# Varying a minibinder against a YCII-related protein

The binder covers a mostly helical surface on a YCII-related domain-containing protein from Mycobacteriales, where exposed leucines lie among acidic and basic side chains beside a loop.

Target sequence: MAEAGLWVAWGVPTRGRERSALDLLVETEGYLSDLQGRGRIEGFDRVVLKPQSIELGGFILIRGSKEQIDGLRRDHDFELWLTRVQLVADQVGVADAWLGDGIAEAVSLYEKALENLD

Starting 80-residue binder: SDKYEKAAENIIRLLKDIGIDDEDLKSQLREAFGAKSKDAVLKLLKSARKKYKDPMTKSDFKKLLKFVKIFFYVAEKEDQ

Structure prediction before any mutation:
């Protein structure tokens, strides 16, 4: 099961680029499904939040092994996709994530950090 | 298709995403990528930044430059 992920979140479409943002959201399903079918990722979830905040519009969680996520971040087509997200949406955040059994590593690192707080 | 030809279409798509759909610029970008000239592509983007201040922000411009520079760095190493 996936132990790593890439979290891509946005606030709202950039003013004047709403059509491009919508088109990208629709295209993203096909793109990420293709990556999954080729074994480049284990899966993904697209989440569009119901309107309640200009800071929280939606996110995509891409799931995979550490090797898959690291490889994806070096991929030219993926870099293009990330660039498109950042051009058509505001307050874009991109973060690596621990998932499932991978969360044990995050807990271990946090525990080590607590030991070093003196 | 050729990685340079694909890169030209990718930049053209990025420009369209930000509201720039200029036929002369598209033609010039295809020519510059076809000639494998990073300097020509960068010059075209700098010119586009001046012409299209309002839809292209400074932040947009920097993202386009970064994408192109990374492309050429990798493409040129592959061609060696």
């Amino acid at each position: 099961m996936a132990e790593a992920g890439l979290w891509v979140a946005w606030g709202v479409p950039t003013r004047g680029r709403e059509r491009s943002a919508l088109d990208l959201l629709v295209e993203t399903e096909g793109y990420l499904s293709d990556l999954q079918g080729r074994g480049r990722i284990e899966g993904f979830d697209r989440v569009v939040l119901k309107p309640q905040s200009i800071e929280l519009g939606g996110f995509i969680l891409i799931r995979g092994s550490k090797e898959q996520i690291d490889g994806l971040r070096r991929d030219h087509d993926f870099e293009l996709w990330l660039t498109r997200v950042q051009l058509v949406a505001d307050q874009v955040g991109v973060a690596d994530a621990w998932l499932g059994d991978g969360i044990a590593e995050a807990v271990s690192l946090y525990e080590k950090a607590l030991e070093n707080l003196d | 298709s050729d990685k340079y030809e694909k890169a030209a279409e990718n930049i053209i798509r990025l420009l369209k995403d930000i509201g720039i759909d200029d036929e002369d610029l598209k033609s010039q970008l295809r020519e510059a990528f076809g000639a494998k000239s990073k300097d020509a592509v960068l010059k075209l983007l700098k010119s586009a930044r001046k012409k299209y201040k309002d839809p292209m922000t400074k932040s947009d411009f920097k993202k386009l430059l970064k994408f192109v520079k990374i492309f050429f760095y990798v493409a040129e190493k592959e061609d060696q």

All structures and binding changes described here were computed, and none was observed experimentally.

In the starting complex, binder helices 1 and 4 lay across target L80, R84 and L87. Each candidate was made from, and compared with, the template, meaning the best design so far.

## P55L/I70N

Predicted affinity increased greatly with P55L/I70N, which became the template. On helix 4, I70 had made no lasting contact, whereas N70 hydrogen-bonded to target E79. Loop position 55 kept its backbone hydrogen bond to target R17. The new amide bond is a plausible contributor, but neither edit was tried alone.

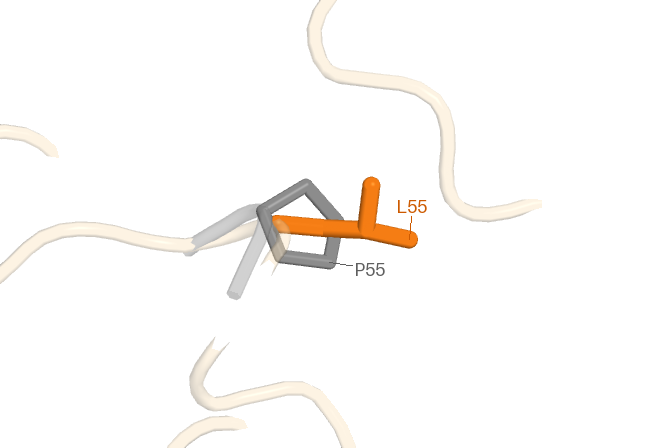
P55L is shown with no target residue near enough to draw; close-ups color old side chains gray, new ones orange and target residues blue. The close-ups each come from a single predicted structure, whose polar contacts are dashed; the discussion ignores those that don't recur across predictions.

## R13Q/L65A

R13Q/L65A was expected to enhance affinity, and both edits were kept. On helix 1, R13 had formed a salt bridge with target E27 but sat against the positive target R84. Q13 gave up the bridge and still touched R84, presumably without the repulsion. Position 65 made no steady contact either way, although neighboring L64 now met target L87.

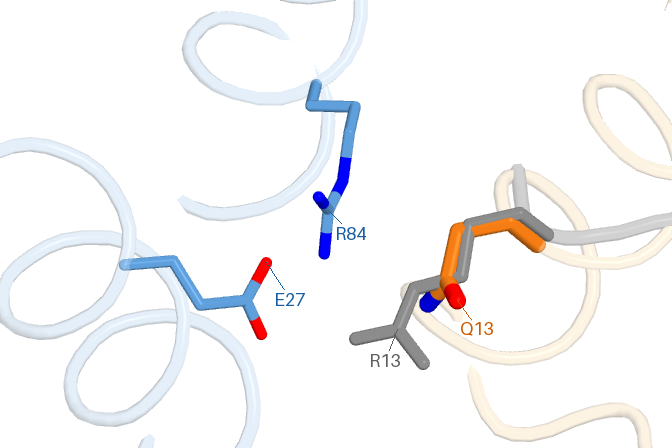
R13Q is shown with target E27 and R84.

## Q13H/L14V

With Q13H/L14V, predicted affinity decreased sharply. L14 on helix 1 had nestled among target L80, T83, R84 and L87, but valine reached only R84, which H13 merely grazed. Binder D17 and I18 also lost nonpolar contacts. The shorter side chain at 14 probably mattered, though histidine may share the blame.

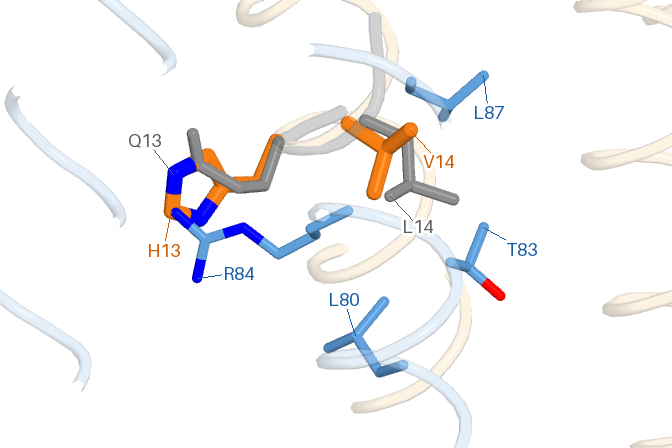
Q13H/L14V appears with target L80, T83, R84 and L87.

## D60L/L64I

D60L/L64I was predicted to diminish binding greatly. Both helix 4 positions still touched target L87, but the salt bridge from D60 to target R17 disappeared, as did binder D17's contact with target V88. Leucine cannot balance an arginine's charge, which may explain much of the loss.

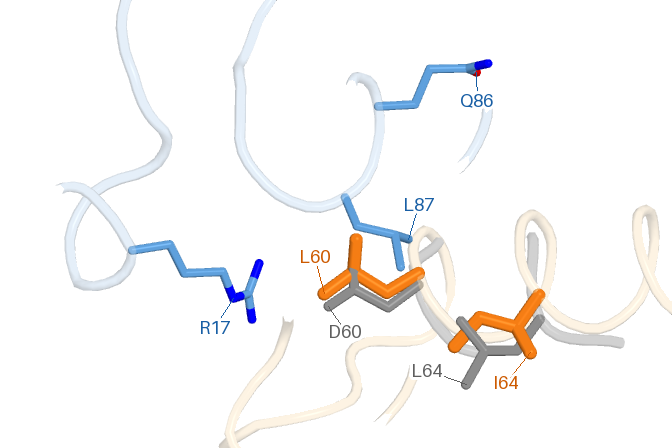
D60L/L64I is drawn beside target R17, Q86 and L87.

## L14G

A large decrease in predicted affinity followed L14G. Lacking a side chain, glycine only brushed target R84 and L87 and no longer reached L80 or T83. New hydrogen bonds from binder N10 and K63 apparently could not replace the leucine's packing.

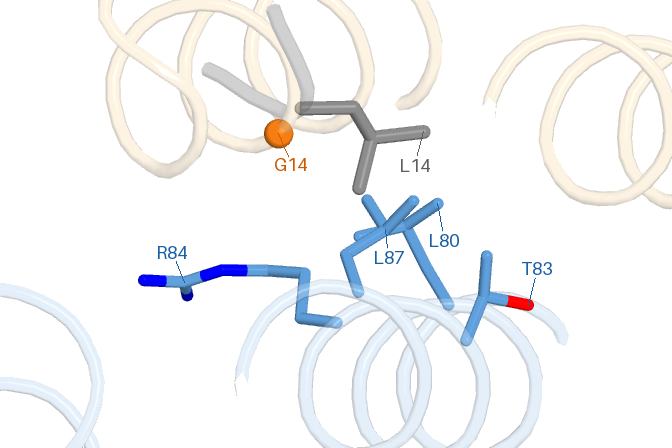
L14G is shown among target L80, T83, R84 and L87.

## N10H

N10H was expected to reduce affinity. Asparagine and histidine at this helix 1 position both rested against target L80, so the contacts offered no explanation.

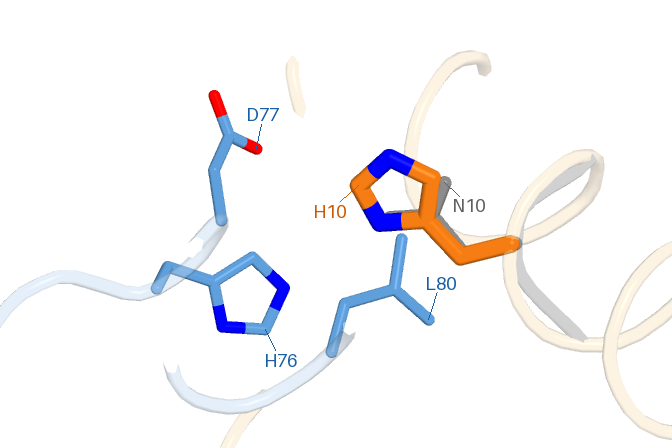
N10H appears with target H76, D77 and L80.

## Q13L

Q13L was predicted to boost binding and entered the template. Like glutamine, leucine lay against target R84, and it may better suit the hydrocarbon stem of that arginine. Elsewhere, binder N70 gained packing with target E79, while binder L64 lost touch with target L87.

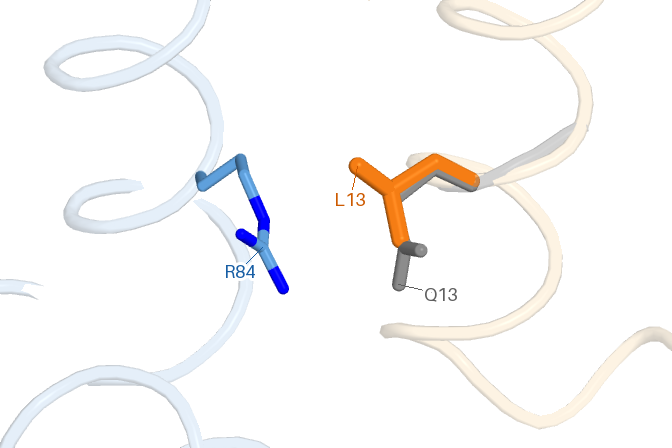
Q13L is drawn beside target R84.

## F67Y

Predicted affinity decreased with F67Y. The helix 4 phenylalanine had touched target H76, E79 and L80. Tyrosine lost H76, and binder N70 no longer leaned on target E79. The added hydroxyl may have been hard to accommodate without shifting the ring.

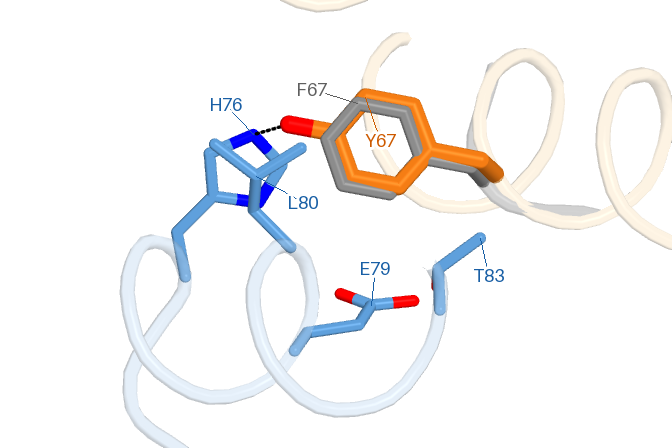
F67Y is shown with target H76, E79, L80 and T83.

## L14F/D17T

L14F/D17T was expected to reduce affinity severely. It replaced both the central leucine and a helix 1 aspartate that had formed a salt bridge with target R84. The candidate could not be placed reliably on the target, so its new contacts are unknown.

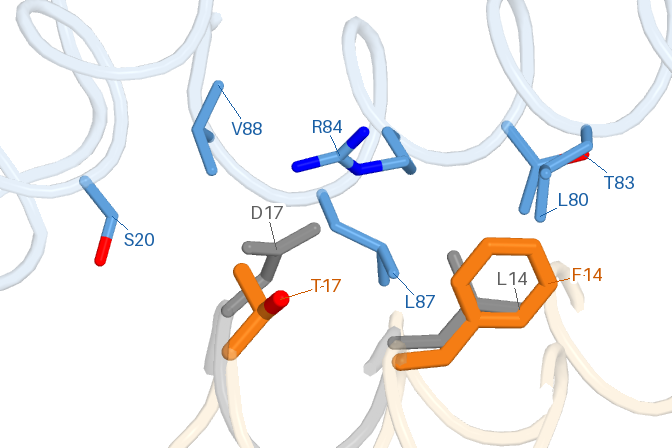
L14F/D17T appears with target S20, L80, T83, R84, L87 and V88.

## N10L

N10L brought a steep drop in predicted affinity. Leucine still touched target L80, but binder K6 lost its salt bridge to target D77, and binder N70 and F71 lost packing against target E79 and H76, respectively. Since histidine also fared poorly, this end of the interface may need asparagine's compact, polar shape.

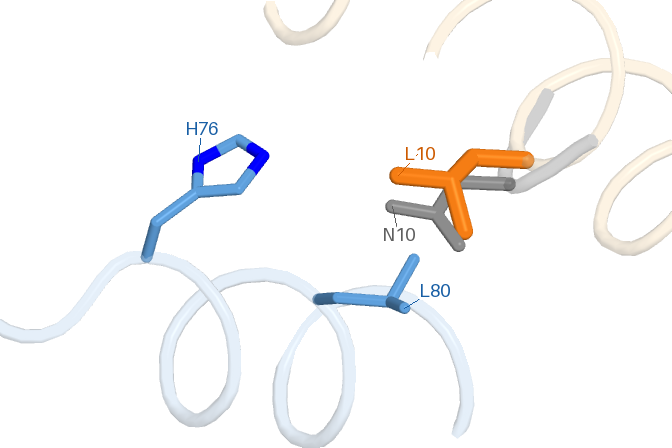
N10L is drawn with target H76 and L80.

## A7E

Predicted affinity increased with A7E, and the edit was carried forward. Alanine on helix 1 had made no stable contact, while the longer glutamate lay against target H76 and hydrogen-bonded to it. That gain seemingly outweighed the loss of packing between binder N70 and target E79.

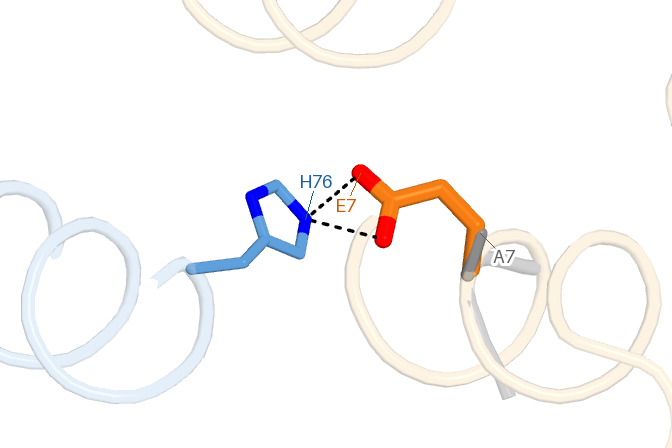
A7E is shown beside target H76.

## N10M/D60Y

N10M/D60Y was predicted to diminish binding sharply. It removed the asparagine beside target L80 and the aspartate paired with target R17. No trustworthy arrangement of the complex emerged, and the loss cannot be assigned to either edit.

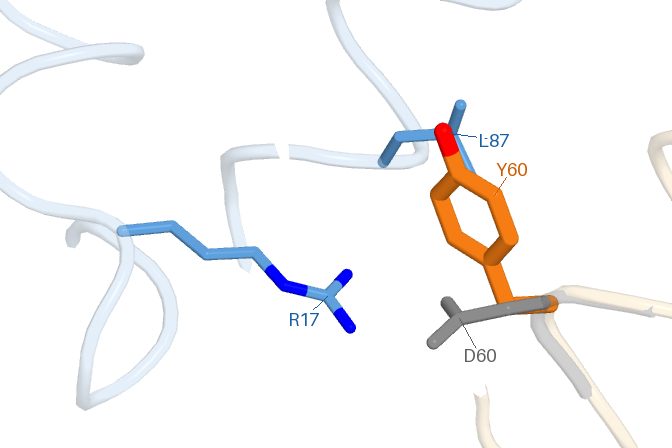
D60Y, overlaid on the earlier design's pose, appears with target R17 and L87.

## K63Y/F71L

For K63Y/F71L, both on helix 4, predicted affinity decreased greatly. Y63 touched target Q86 and L87 as lysine had, while L71 scarcely reached target H76, where the phenylalanine had rested. Losing that aromatic contact may have hurt, but the contacts do not readily explain so large a drop.

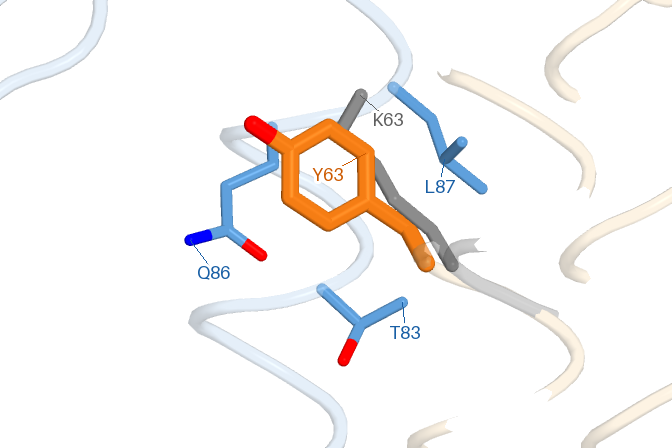
K63Y is drawn with target T83, Q86 and L87.

## L13D/F71L

L13D/F71L was expected to reduce affinity. Despite its opposite charge, aspartate made no steady contact with target R84, which leucine had covered. L71 again only skimmed target H76, so either loss of packing could be responsible.

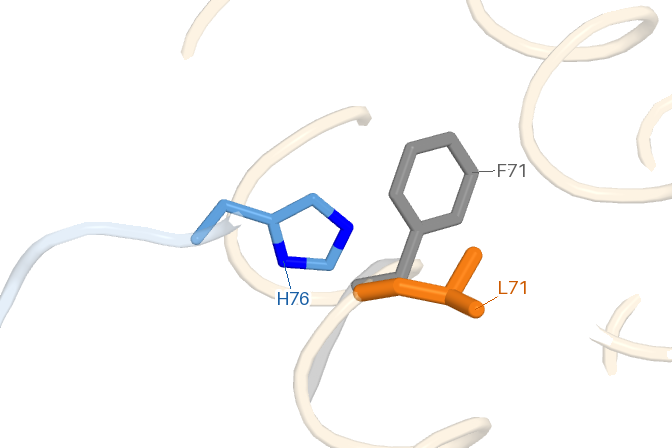
F71L is shown beside target H76.

## L13Y/D60L

Predicted affinity fell far below the template's with L13Y/D60L. Tyrosine stayed against target R84 and added hydrogen bonds to it and to target E27. However, L60 lacked the salt bridge to target R17, and binder K63 left target L87. Both candidates carrying D60L suffered heavily, which points to the bridge without isolating it.

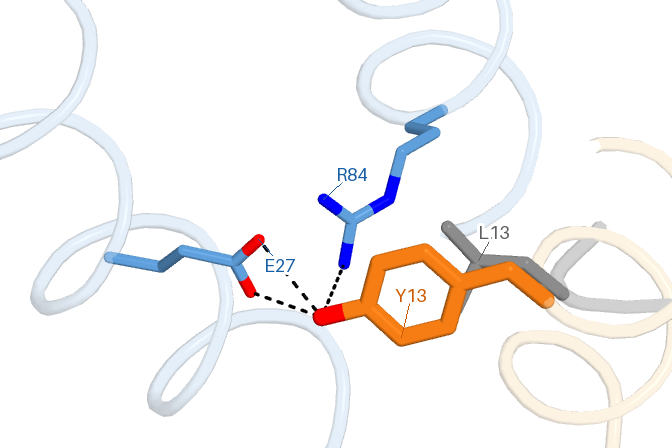
L13Y appears with target E27 and R84.

## L55I/D60N

L55I/D60N was predicted to diminish binding. Target R17 lost its backbone hydrogen bond with binder position 55, its salt bridge with position 60 and its packing with I18, although it gained a backbone hydrogen bond with binder D17. N60 still touched target L87, hinting that aspartate's shape is not enough without its charge.

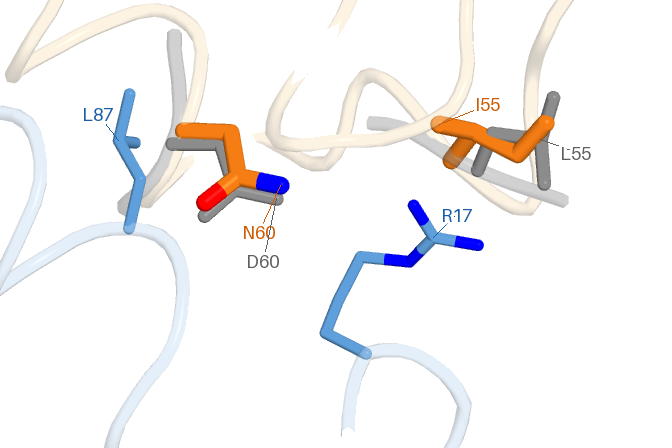
L55I/D60N is drawn with target R17 and L87.

## D17L

D17L lowered predicted affinity. Leucine rested on target R84 and V88 but lost aspartate's salt bridge to R84 and its backbone hydrogen bond with target S20. Nonpolar contact seems a poor substitute for those interactions.

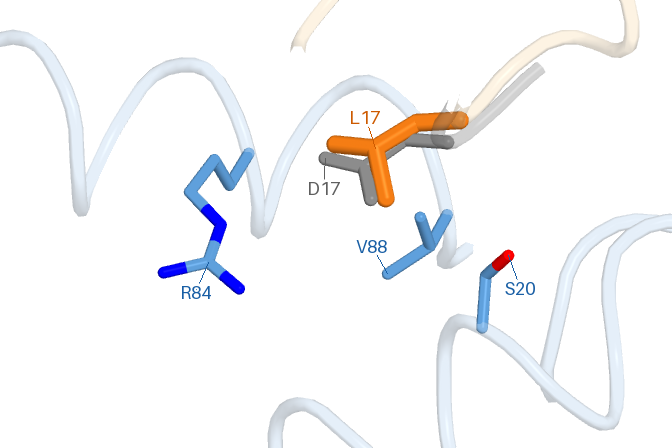
D17L is shown with target S20, R84 and V88.

## D17I/L55P

Reduced affinity was expected for D17I/L55P. I17 touched target R84 without a salt bridge and lost the contacts with target S20 and V88, while the restored proline hardly met target R17. Binder L13 and L14 also lost their packing on R84, suggesting a wider disturbance along helix 1.

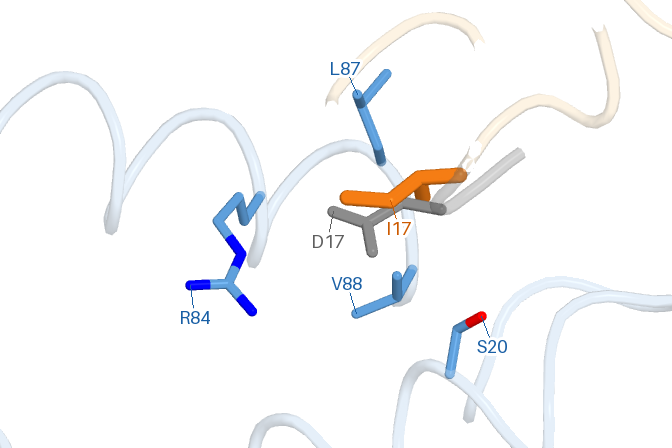
D17I appears with target S20, R84, L87 and V88.

## L14W

L14W was predicted to diminish binding greatly. Tryptophan kept leucine's contacts with target T83 and L87 but lost L80 and R84. Binder D17 and K63 also parted from target V88 and L87, respectively, as though the bulky ring propped the interface open.

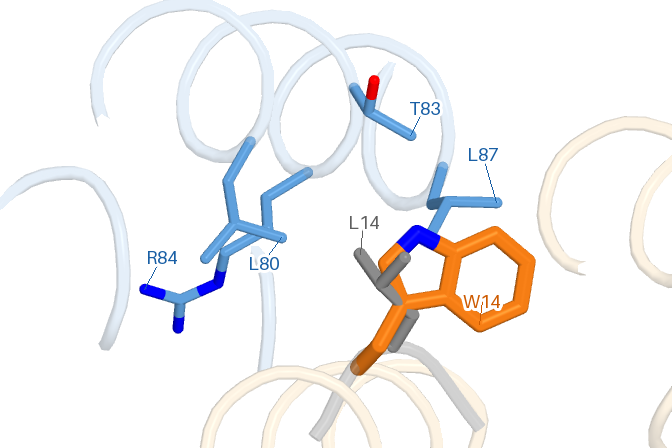
L14W is drawn among target L80, T83, R84 and L87.

## What this target wants from a binder

The best design carried A7E/R13L/P55L/L65A/I70N and had far higher predicted affinity than the start.

Final sequence: SDKYEKEAENIILLLKDIGIDDEDLKSQLREAFGAKSKDAVLKLLKSARKKYKDLMTKSDFKKLAKFVKNFFYVAEKEDQ

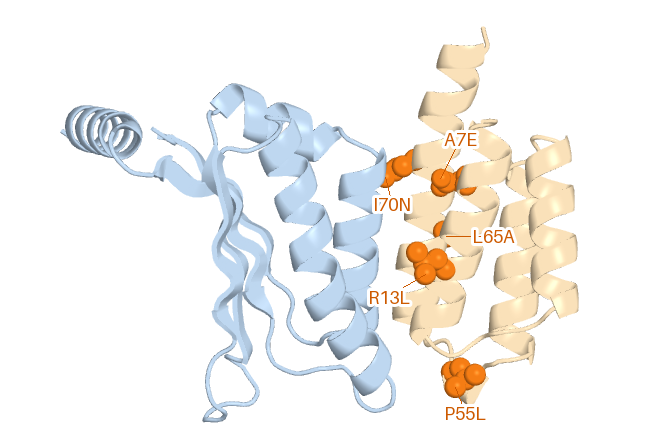
The final complex shows the target in pale blue and the binder in pale orange, with side chains that differ from the start as orange spheres.

The predictions favor leucine at binder position 14, fitted among target L80, T83, R84 and L87. Around it, they favor leucine at 13 against target R84 and phenylalanine at 67, and probably at 71, against target H76.

Among the binder's polar positions, they favor aspartate at 17 for target R84, glutamate at 7 for target H76, and asparagine at 10 beside target L80. Aspartate at 60 for target R17, asparagine at 70 for target E79, leucine at 55 and lysine at 63 also look favorable, although that evidence came from paired edits.

The predictions argue against shrinking or enlarging binder L14, adding bulk at 10, adding a hydroxyl at 67, or trading the arginine-facing aspartates for uncharged side chains. A positive charge at 13, next to target R84, is probably also best avoided.